Researcher: How does a nanobody grip a site where hydrophobic side chains sit among polar and acidic ones? Covering the first kind is generally favorable, but taking water away from the others has a cost. The target is a DUF2470 domain-containing protein from Actinomycetota.

Target sequence: MSNPFAPEVIEAITHHMNTDHIADTLVICQGAGGRPDAEDARMTGFDATGADFAVTAAGVESAVRIAWARPLSERAEVRPEIVRLYKSSVGE

Starting nanobody: DVQLQASGGGSVQAGGSLRLSCVASQNISRFLTVGWYRQVPGSQRERVALIFKSSPEYAGSVEGRFTISRDNAKNSIYLQMNNLKPEDSAVYYCRATRGSSYWGQGTQVTVSS

The predicted pose of the binder on its target:
């Protein structure tokens, strides 16, 4: 299975989320990720169909996958999808 | 920084009721999730109840017996515990989160048979 995103792009976006948007990443996992009990989260990667996260609850880490609204192929499409996930997580 | 203060614990016989309160130092309406957790010495902390946005969720062992609520005007989170069992004995901690989590210091609940 090919990932249209270069490893460098995945690493850059993942690192940015895990350093500059730690609280936002956790909110996304609590809402869109279906883990309102989450205590910690980090982004671990993404591909054309979604993003992957490691979520900690009650001392146990588990994997959480959140699908994009549609397949992505360009770096410029990723940030709007992350913003959409955040907004859906905090909205009513 | 947000400070949470839990209170209302105590000793009660099985079948009894207690109401826990948790008062925040700041406006709790800003939090996405509020909840109650409990811990018995030597065990991991476990979720008892939480409210995500406006939807409550309960551990199966307390469903139907416990009710979580929040009062944004009083900056307070409550846990009404009815039909208490010895298995409910623990230190109870309140939690409030929007990404980052803030925890209360805990209040002891002891249920004797």
């Amino acid at each position: 299975m090919s990932n249209p995103f270069a490893p460098e792009v995945i690493e850059a976006i993942t690192h940015h989320m895990n350093t500059d948007h730690i609280a936002d990443t956790l909110v996304i996992c609590q809402g869109a990720g279906g883990r309102p009990d989450a205590e910690d989260a980090r982004m671990t990667g993404f591909d054309a169909t979604g993003a992957d996260f490691a979520v900690t609850a009650a001392g146990v880490e588990s994997a959480v996958r959140i699908a994009w609204a549609r397949p992505l192929s360009e770096r410029a499409e990723v940030r709007p999808e992350i913003v959409r996930l955040y907004k859906s997580s905090v909205g009513e | 920084d947000v400070q949470l203060q839990a209170s209302g614990g105590g000793s009660v016989q099985a079948g009894g009721s207690l109401r826990l309160s948790c008062v925040a130092s700041q406006n709790i309406s800003r939090f996405l999730t509020v909840g109650w957790y409990r811990q018995v010495p030597g065990s991991q902390r476990e979720r008892v109840a939480l409210i995500f946005k406006s939807s409550p969720e309960y551990a199966g062992s307390v469903e139907g017996r416990f009710t979580i609520s929040r009062d944004n005007a009083k900056n307070s989170i409550y846990l009404q515990m009815n039909n208490l069992k010895p298995e409910d004995s623990a230190v109870y901690y309140c939690r409030a989160t929007r990404g980052s989590s803030y925890w209360g210091q805990g209040t002891q609940v002891t249920v004797s048979s």

Modeller: All structures and binding effects here are computed, and none of these nanobodies has been made or measured. The starting design has no reliably predicted position on the target. Each variant is compared with its parent, the best design up to that point.

Researcher: What does S54→D do in the binder's CDR2 loop?

Modeller: Predicted binding is weaker. A small hydroxyl gives way to a negative charge, but neither design is placed reliably enough for contacts to explain the result. S54 stays.

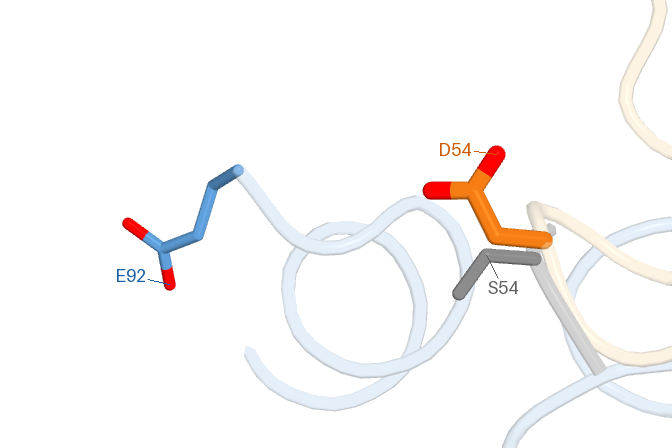
S54→D is shown with target E92, with the old side chain in gray, the new one in orange and the target in blue. In every panel, a dashed line is a polar contact in that particular model; the text follows the consensus of the predictions, so the two can differ.

Researcher: And T33→M, in CDR1?

Modeller: Predicted affinity rises, and this variant becomes the parent. The nanobody now takes up a credible position, with M33 against target P36. Methionine is longer and more flexible than threonine, which may help it reach the nonpolar proline ring.

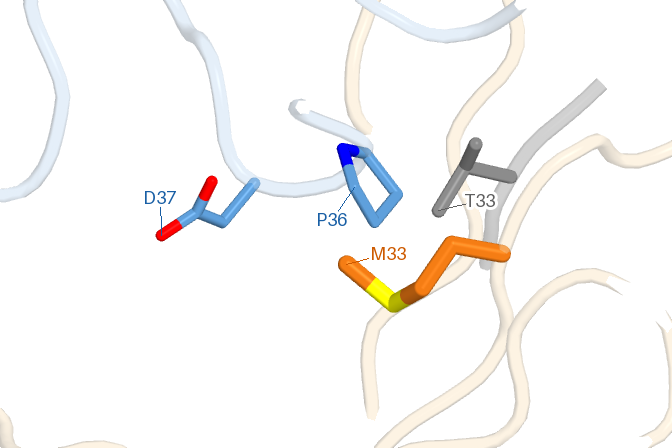
T33→M is shown with target P36 and D37.

Researcher: What about S101→N, in CDR3?

Modeller: It is a far poorer predicted binder, so S101 stays. The serine has no consistent target contact, yet with asparagine the whole placement becomes uncertain. The contacts do not explain why.

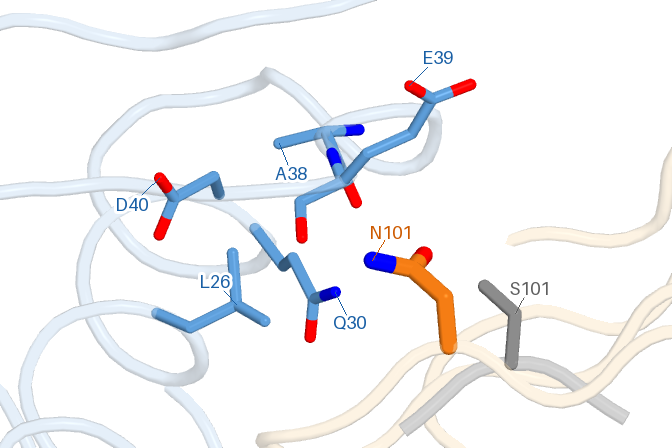
S101→N appears with target L26, Q30, A38, E39 and D40.

Researcher: Suppose L32→N in CDR1 comes with G99→Q in CDR3.

Modeller: The pair is predicted to destabilize the complex greatly and is dropped. In the parent, L32 rests against target Q30, and the backbone of G99 hydrogen-bonds to the same residue. The variant has no dependable binding mode. Losing leucine's nonpolar surface or crowding the glycine position could each be responsible.

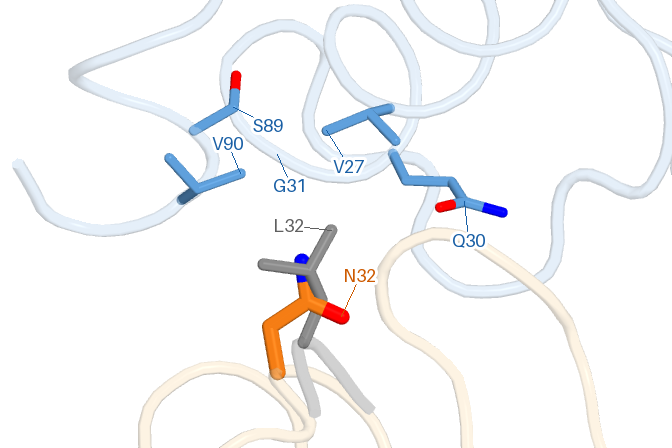
L32→N is overlaid on the parent's pose, with target V27, Q30, G31, S89 and V90.

Researcher: How does T97→S fare in CDR3?

Modeller: Predicted binding is stronger, and S97 joins M33 in the parent. T97 presses against target Q30, whereas serine, a methyl group smaller, only grazes target L26 and Q30. The nanobody also shifts. Its L32 gains contact with target V27 and V90, and its L50 with target P36. Meanwhile M33 leaves target P36, F52 leaves target G34, and R95 stops packing against target D37. Removing the methyl may let the two leucines settle onto nonpolar surface, so the benefit could arise away from the replacement itself.

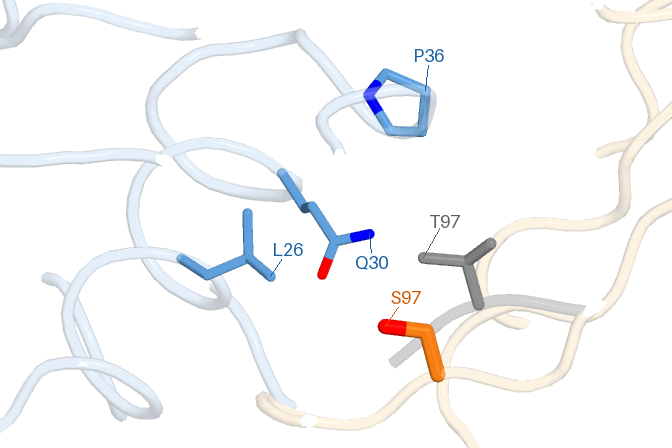
T97→S is shown with target L26, Q30 and P36.

Researcher: What happens with F52→D in CDR2?

Modeller: Predicted affinity falls sharply, so F52 stays. Its ring lies across target Q30, G31 and P36, while the aspartate variant cannot be placed with confidence. A short, charged side chain probably cannot replace that broad contact, and it is costly to bury.

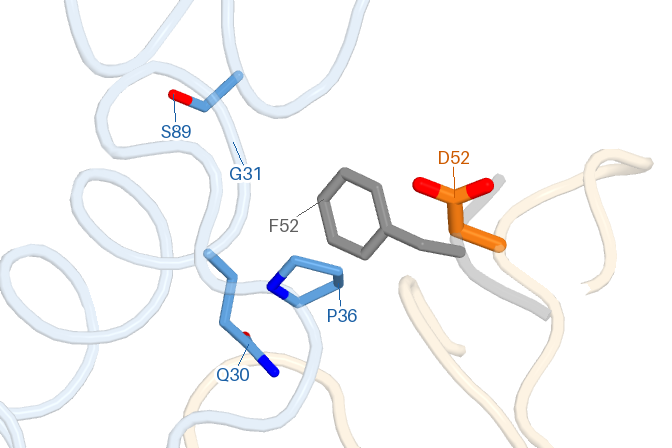
F52→D is overlaid on the parent's pose, with target Q30, G31, P36 and S89.

Researcher: And R95→E, in CDR3?

Modeller: That is predicted to diminish binding greatly, and it is not kept. R95 hydrogen-bonds to the backbone of target D37 and A38 and lies against target E39. With glutamate, no clear arrangement emerges. It cannot donate hydrogen bonds to backbone carbonyls, and this acidic stretch may also repel it.

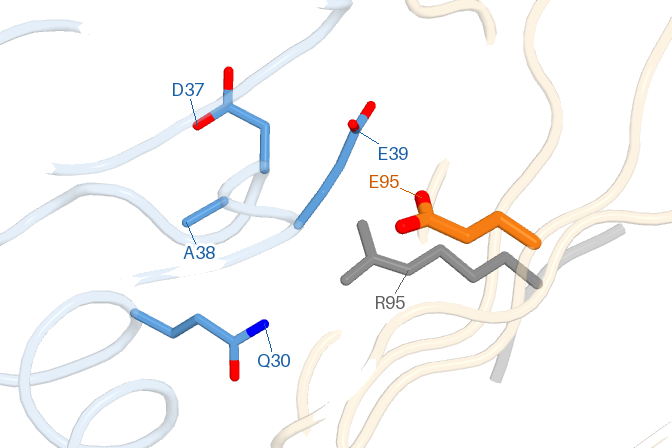
R95→E appears with target Q30, D37, A38 and E39.

Researcher: What about F52→Y in CDR2 together with S97→T in CDR3?

Modeller: Predicted binding is much weaker, and the parent stands. F52 covers target Q30, G31 and P36, and S97 brushes target L26 and Q30, but the variant's position is unresolved. Tyrosine's hydroxyl may fit poorly, or the restored methyl may undo the earlier shift. This pair cannot show whether tyrosine alone is tolerated.

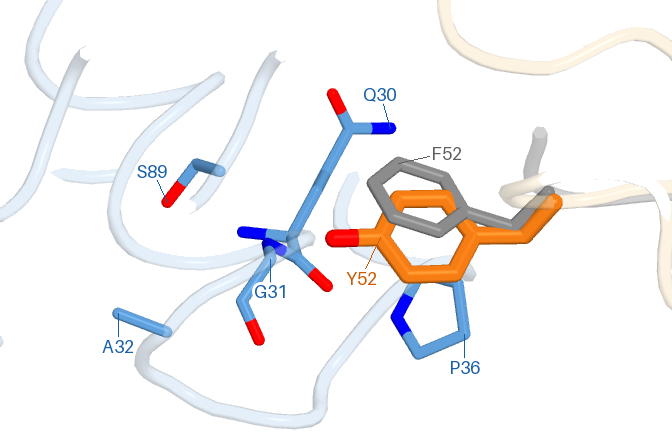
F52→Y is overlaid on the parent's pose, with target Q30, G31, A32, P36 and S89.

Researcher: What does E57→Q do in CDR2?

Modeller: Predicted affinity is about the same, so E57 remains. Both side chains only skim target P36, which suggests that the charge at this peripheral position matters little.

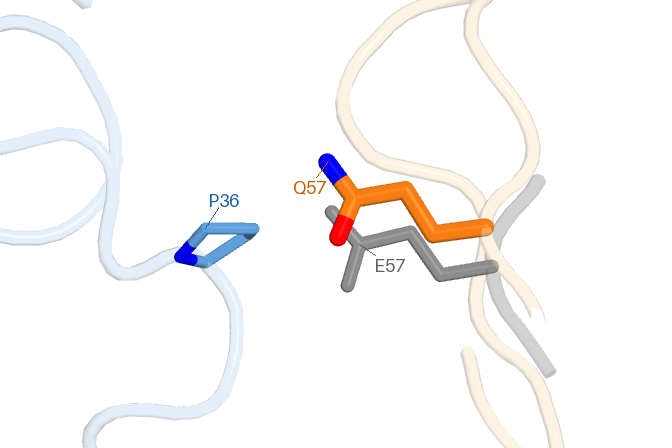
E57→Q is shown with target P36.

Researcher: And K53→W, in the same loop?

Modeller: The variant is a much poorer predicted binder and is set aside. K53 hydrogen-bonds to the backbone of target S88 and S89. Tryptophan instead meets target H16, M17, R79, I82 and V83 in a different binding mode. A bulky ring presumably cannot reproduce lysine's bonds near the helix end, and new hydrophobic contacts elsewhere need not make up for them.

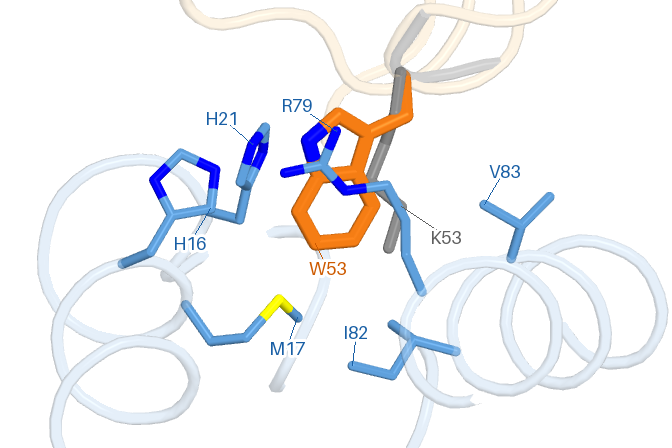
K53→W is shown with the parent overlaid on the variant's pose, among target H16, M17, H21, R79, I82 and V83.

Researcher: How do G99→D and S100→R fare together in CDR3?

Modeller: They are predicted to destabilize the complex severely, and neither is kept. G99 lightly touches target A23, L26 and V27, while S100 has no regular partner. The variant lacks a trustworthy placement. Aspartate beside that nonpolar patch is a plausible cause, though the arginine may contribute.

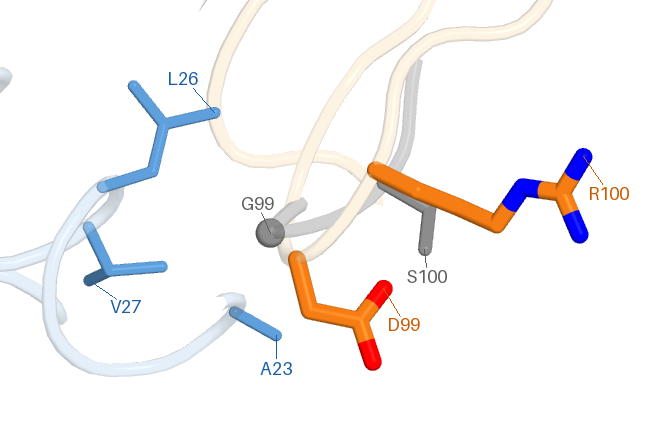
G99→D and S100→R are overlaid on the parent's pose, with target A23, L26 and V27.

Researcher: What about R95→A in CDR3?

Modeller: Predicted affinity falls steeply, so R95 stays. Alanine's side chain cannot bond to the backbone of target D37 and A38, and the docking becomes uncertain. Since a neutral replacement also fares badly, repulsion need not explain the glutamate result. Losing arginine's own interactions fits both.

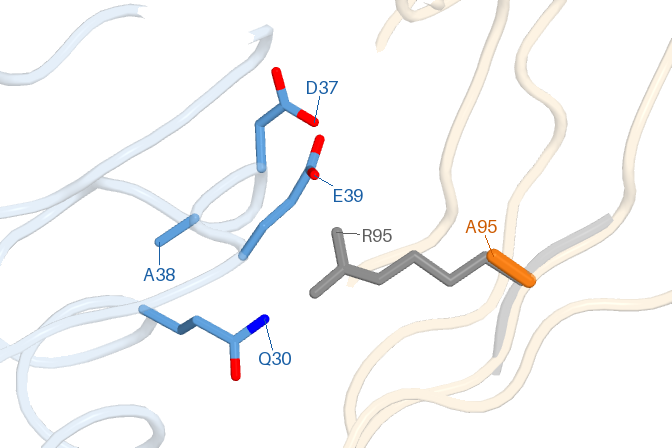
R95→A is overlaid on the parent's pose, with target Q30, D37, A38 and E39.

Researcher: Suppose R98→Y comes with S101→N, both in CDR3.

Modeller: The pair is predicted to boost binding, and both enter the parent. R98 only grazes target V27, Y86, V90 and E92, whereas Y98 nestles against the two valines and hydrogen-bonds to target Y86. That mixed surface seems suited to a ring bearing a hydroxyl. N101 adds a hydrogen bond to the backbone of target E39, where serine has no lasting contact. Neither replacement can take sole credit. S101→N alone is strongly unfavorable in an earlier parent, so its effect may depend on the surrounding residues.

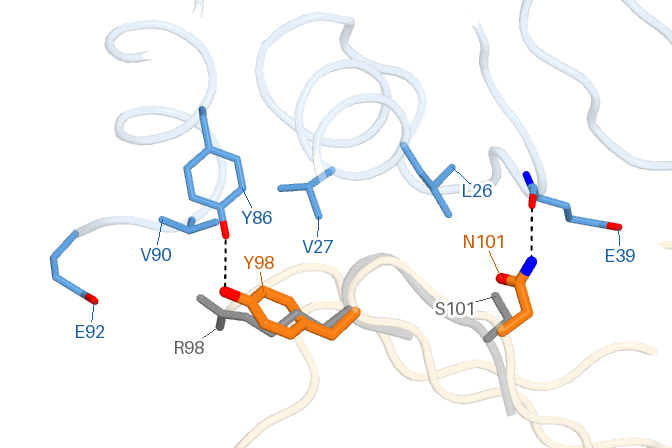
R98→Y and S101→N appear with target L26, V27, E39, Y86, V90 and E92.

Researcher: What happens with K53→R in CDR2?

Modeller: Predicted binding is essentially unchanged, and K53 stays. In this parent, lysine hydrogen-bonds to the backbone of target S88, S89 and G91. Arginine keeps the bonds to S88 and S89 and leans on target V90. Set beside the tryptophan result, this suggests that the position suits a long, positive hydrogen-bond donor.

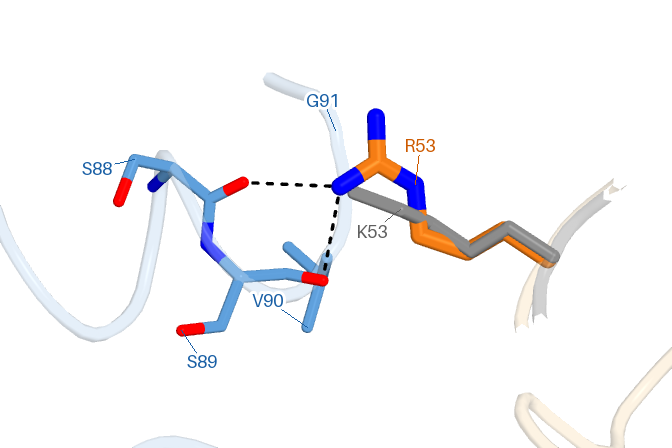
K53→R is shown with target S88, S89, V90 and G91.

Researcher: And S54→D with E57→N, both in CDR2?

Modeller: This is a poorer predicted binder, so the parent is retained. Position 54 has no persistent target contact before or after, and position 57 loses its faint touch on target P36. The result echoes S54→D alone, but these contacts explain little and the asparagine may share the blame.

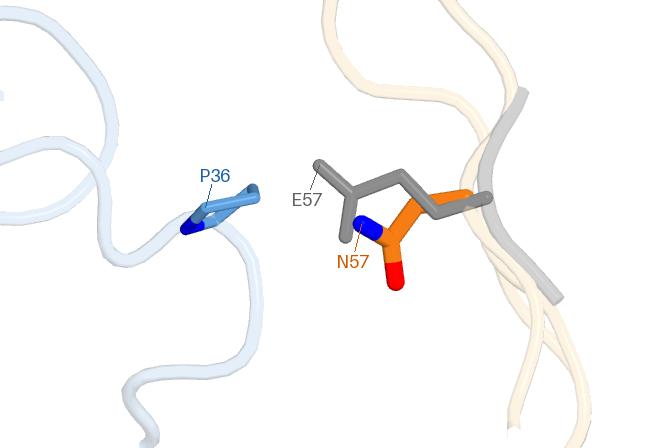
E57→N is shown with target P36.

Researcher: What does G99→L do in CDR3?

Modeller: Predicted binding is far weaker, and G99 stays. Glycine just reaches target A23, L26 and V27. Although leucine would seem to match that chemistry, the variant finds no convincing fit. Every variant that replaces this glycine fares badly, and here the replacement stands alone. The loop probably lacks room for a side chain or needs glycine's backbone freedom.

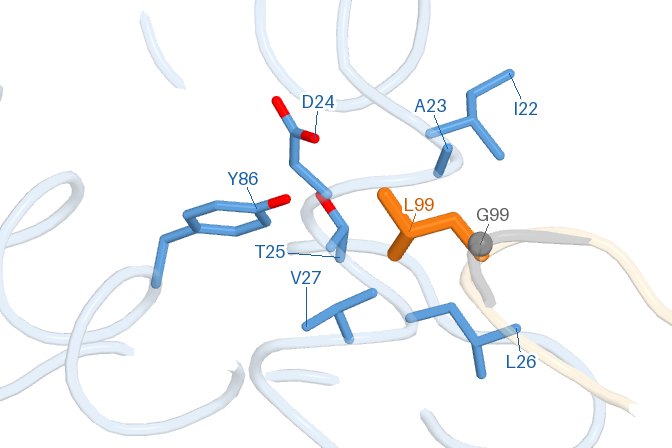
G99→L is overlaid on the parent's pose, with target I22 through V27 and Y86.

Researcher: What about I28→L, in CDR1?

Modeller: Predicted affinity holds about level, and I28 is kept. Neither isomer consistently touches the target, so moving the side chain's branch point appears to matter little.

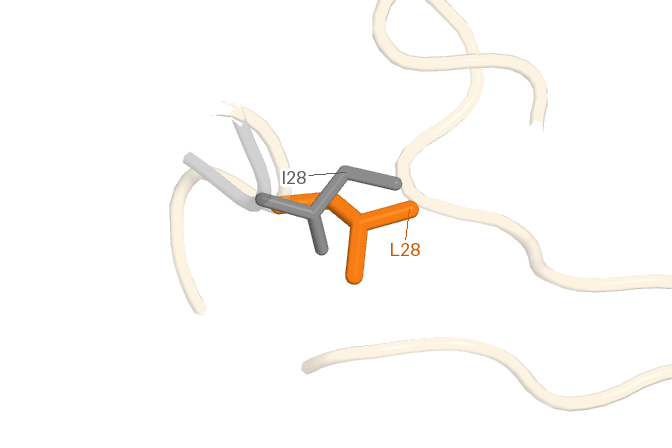
I28→L is shown with no target residue close enough to draw.

Researcher: Which design is best overall?

Modeller: The one carrying T33→M, T97→S, R98→Y and S101→N. It is a far better predicted binder than the start, and its interface is modelled with confidence.

Final nanobody: DVQLQASGGGSVQAGGSLRLSCVASQNISRFLMVGWYRQVPGSQRERVALIFKSSPEYAGSVEGRFTISRDNAKNSIYLQMNNLKPEDSAVYYCRASYGSNYWGQGTQVTVSS

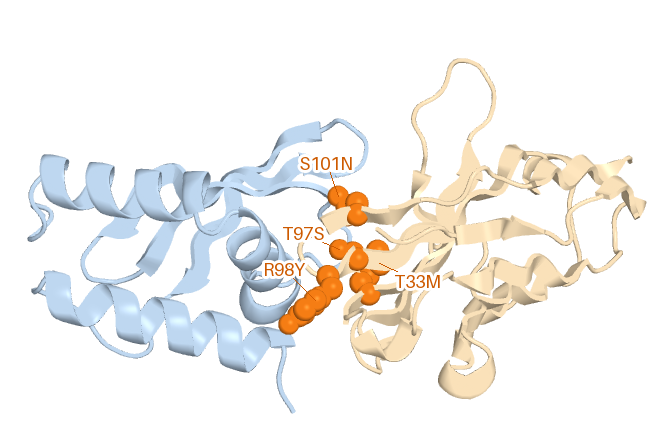
The whole final complex shows the target in pale blue, the binder in pale orange and the side chains that differ from the start as orange spheres.

Researcher: So what does this target want from a binder?

Modeller: The predictions favor nonpolar cover combined with hydrogen bonds to the target's backbone. Binder L32 and Y98 cover target V27 and V90, with the tyrosine also bonding to target Y86. Binder L50 and the aromatic F52 cover the area around target P36. Arginine at binder position 95 suits the backbone of target D37 and A38, and lysine or arginine at position 53 suits that of target S88 and S89. At target E39, binder N101 bonds to the backbone while framework W103 supplies packing.

They also favor small residues in parts of CDR3, with serine at 97 and glycine at 99. They disfavor aspartate at binder positions 52 and 54, tryptophan at 53, and giving up R95 or G99. Conservative replacements at 28 and 57 make little predicted difference.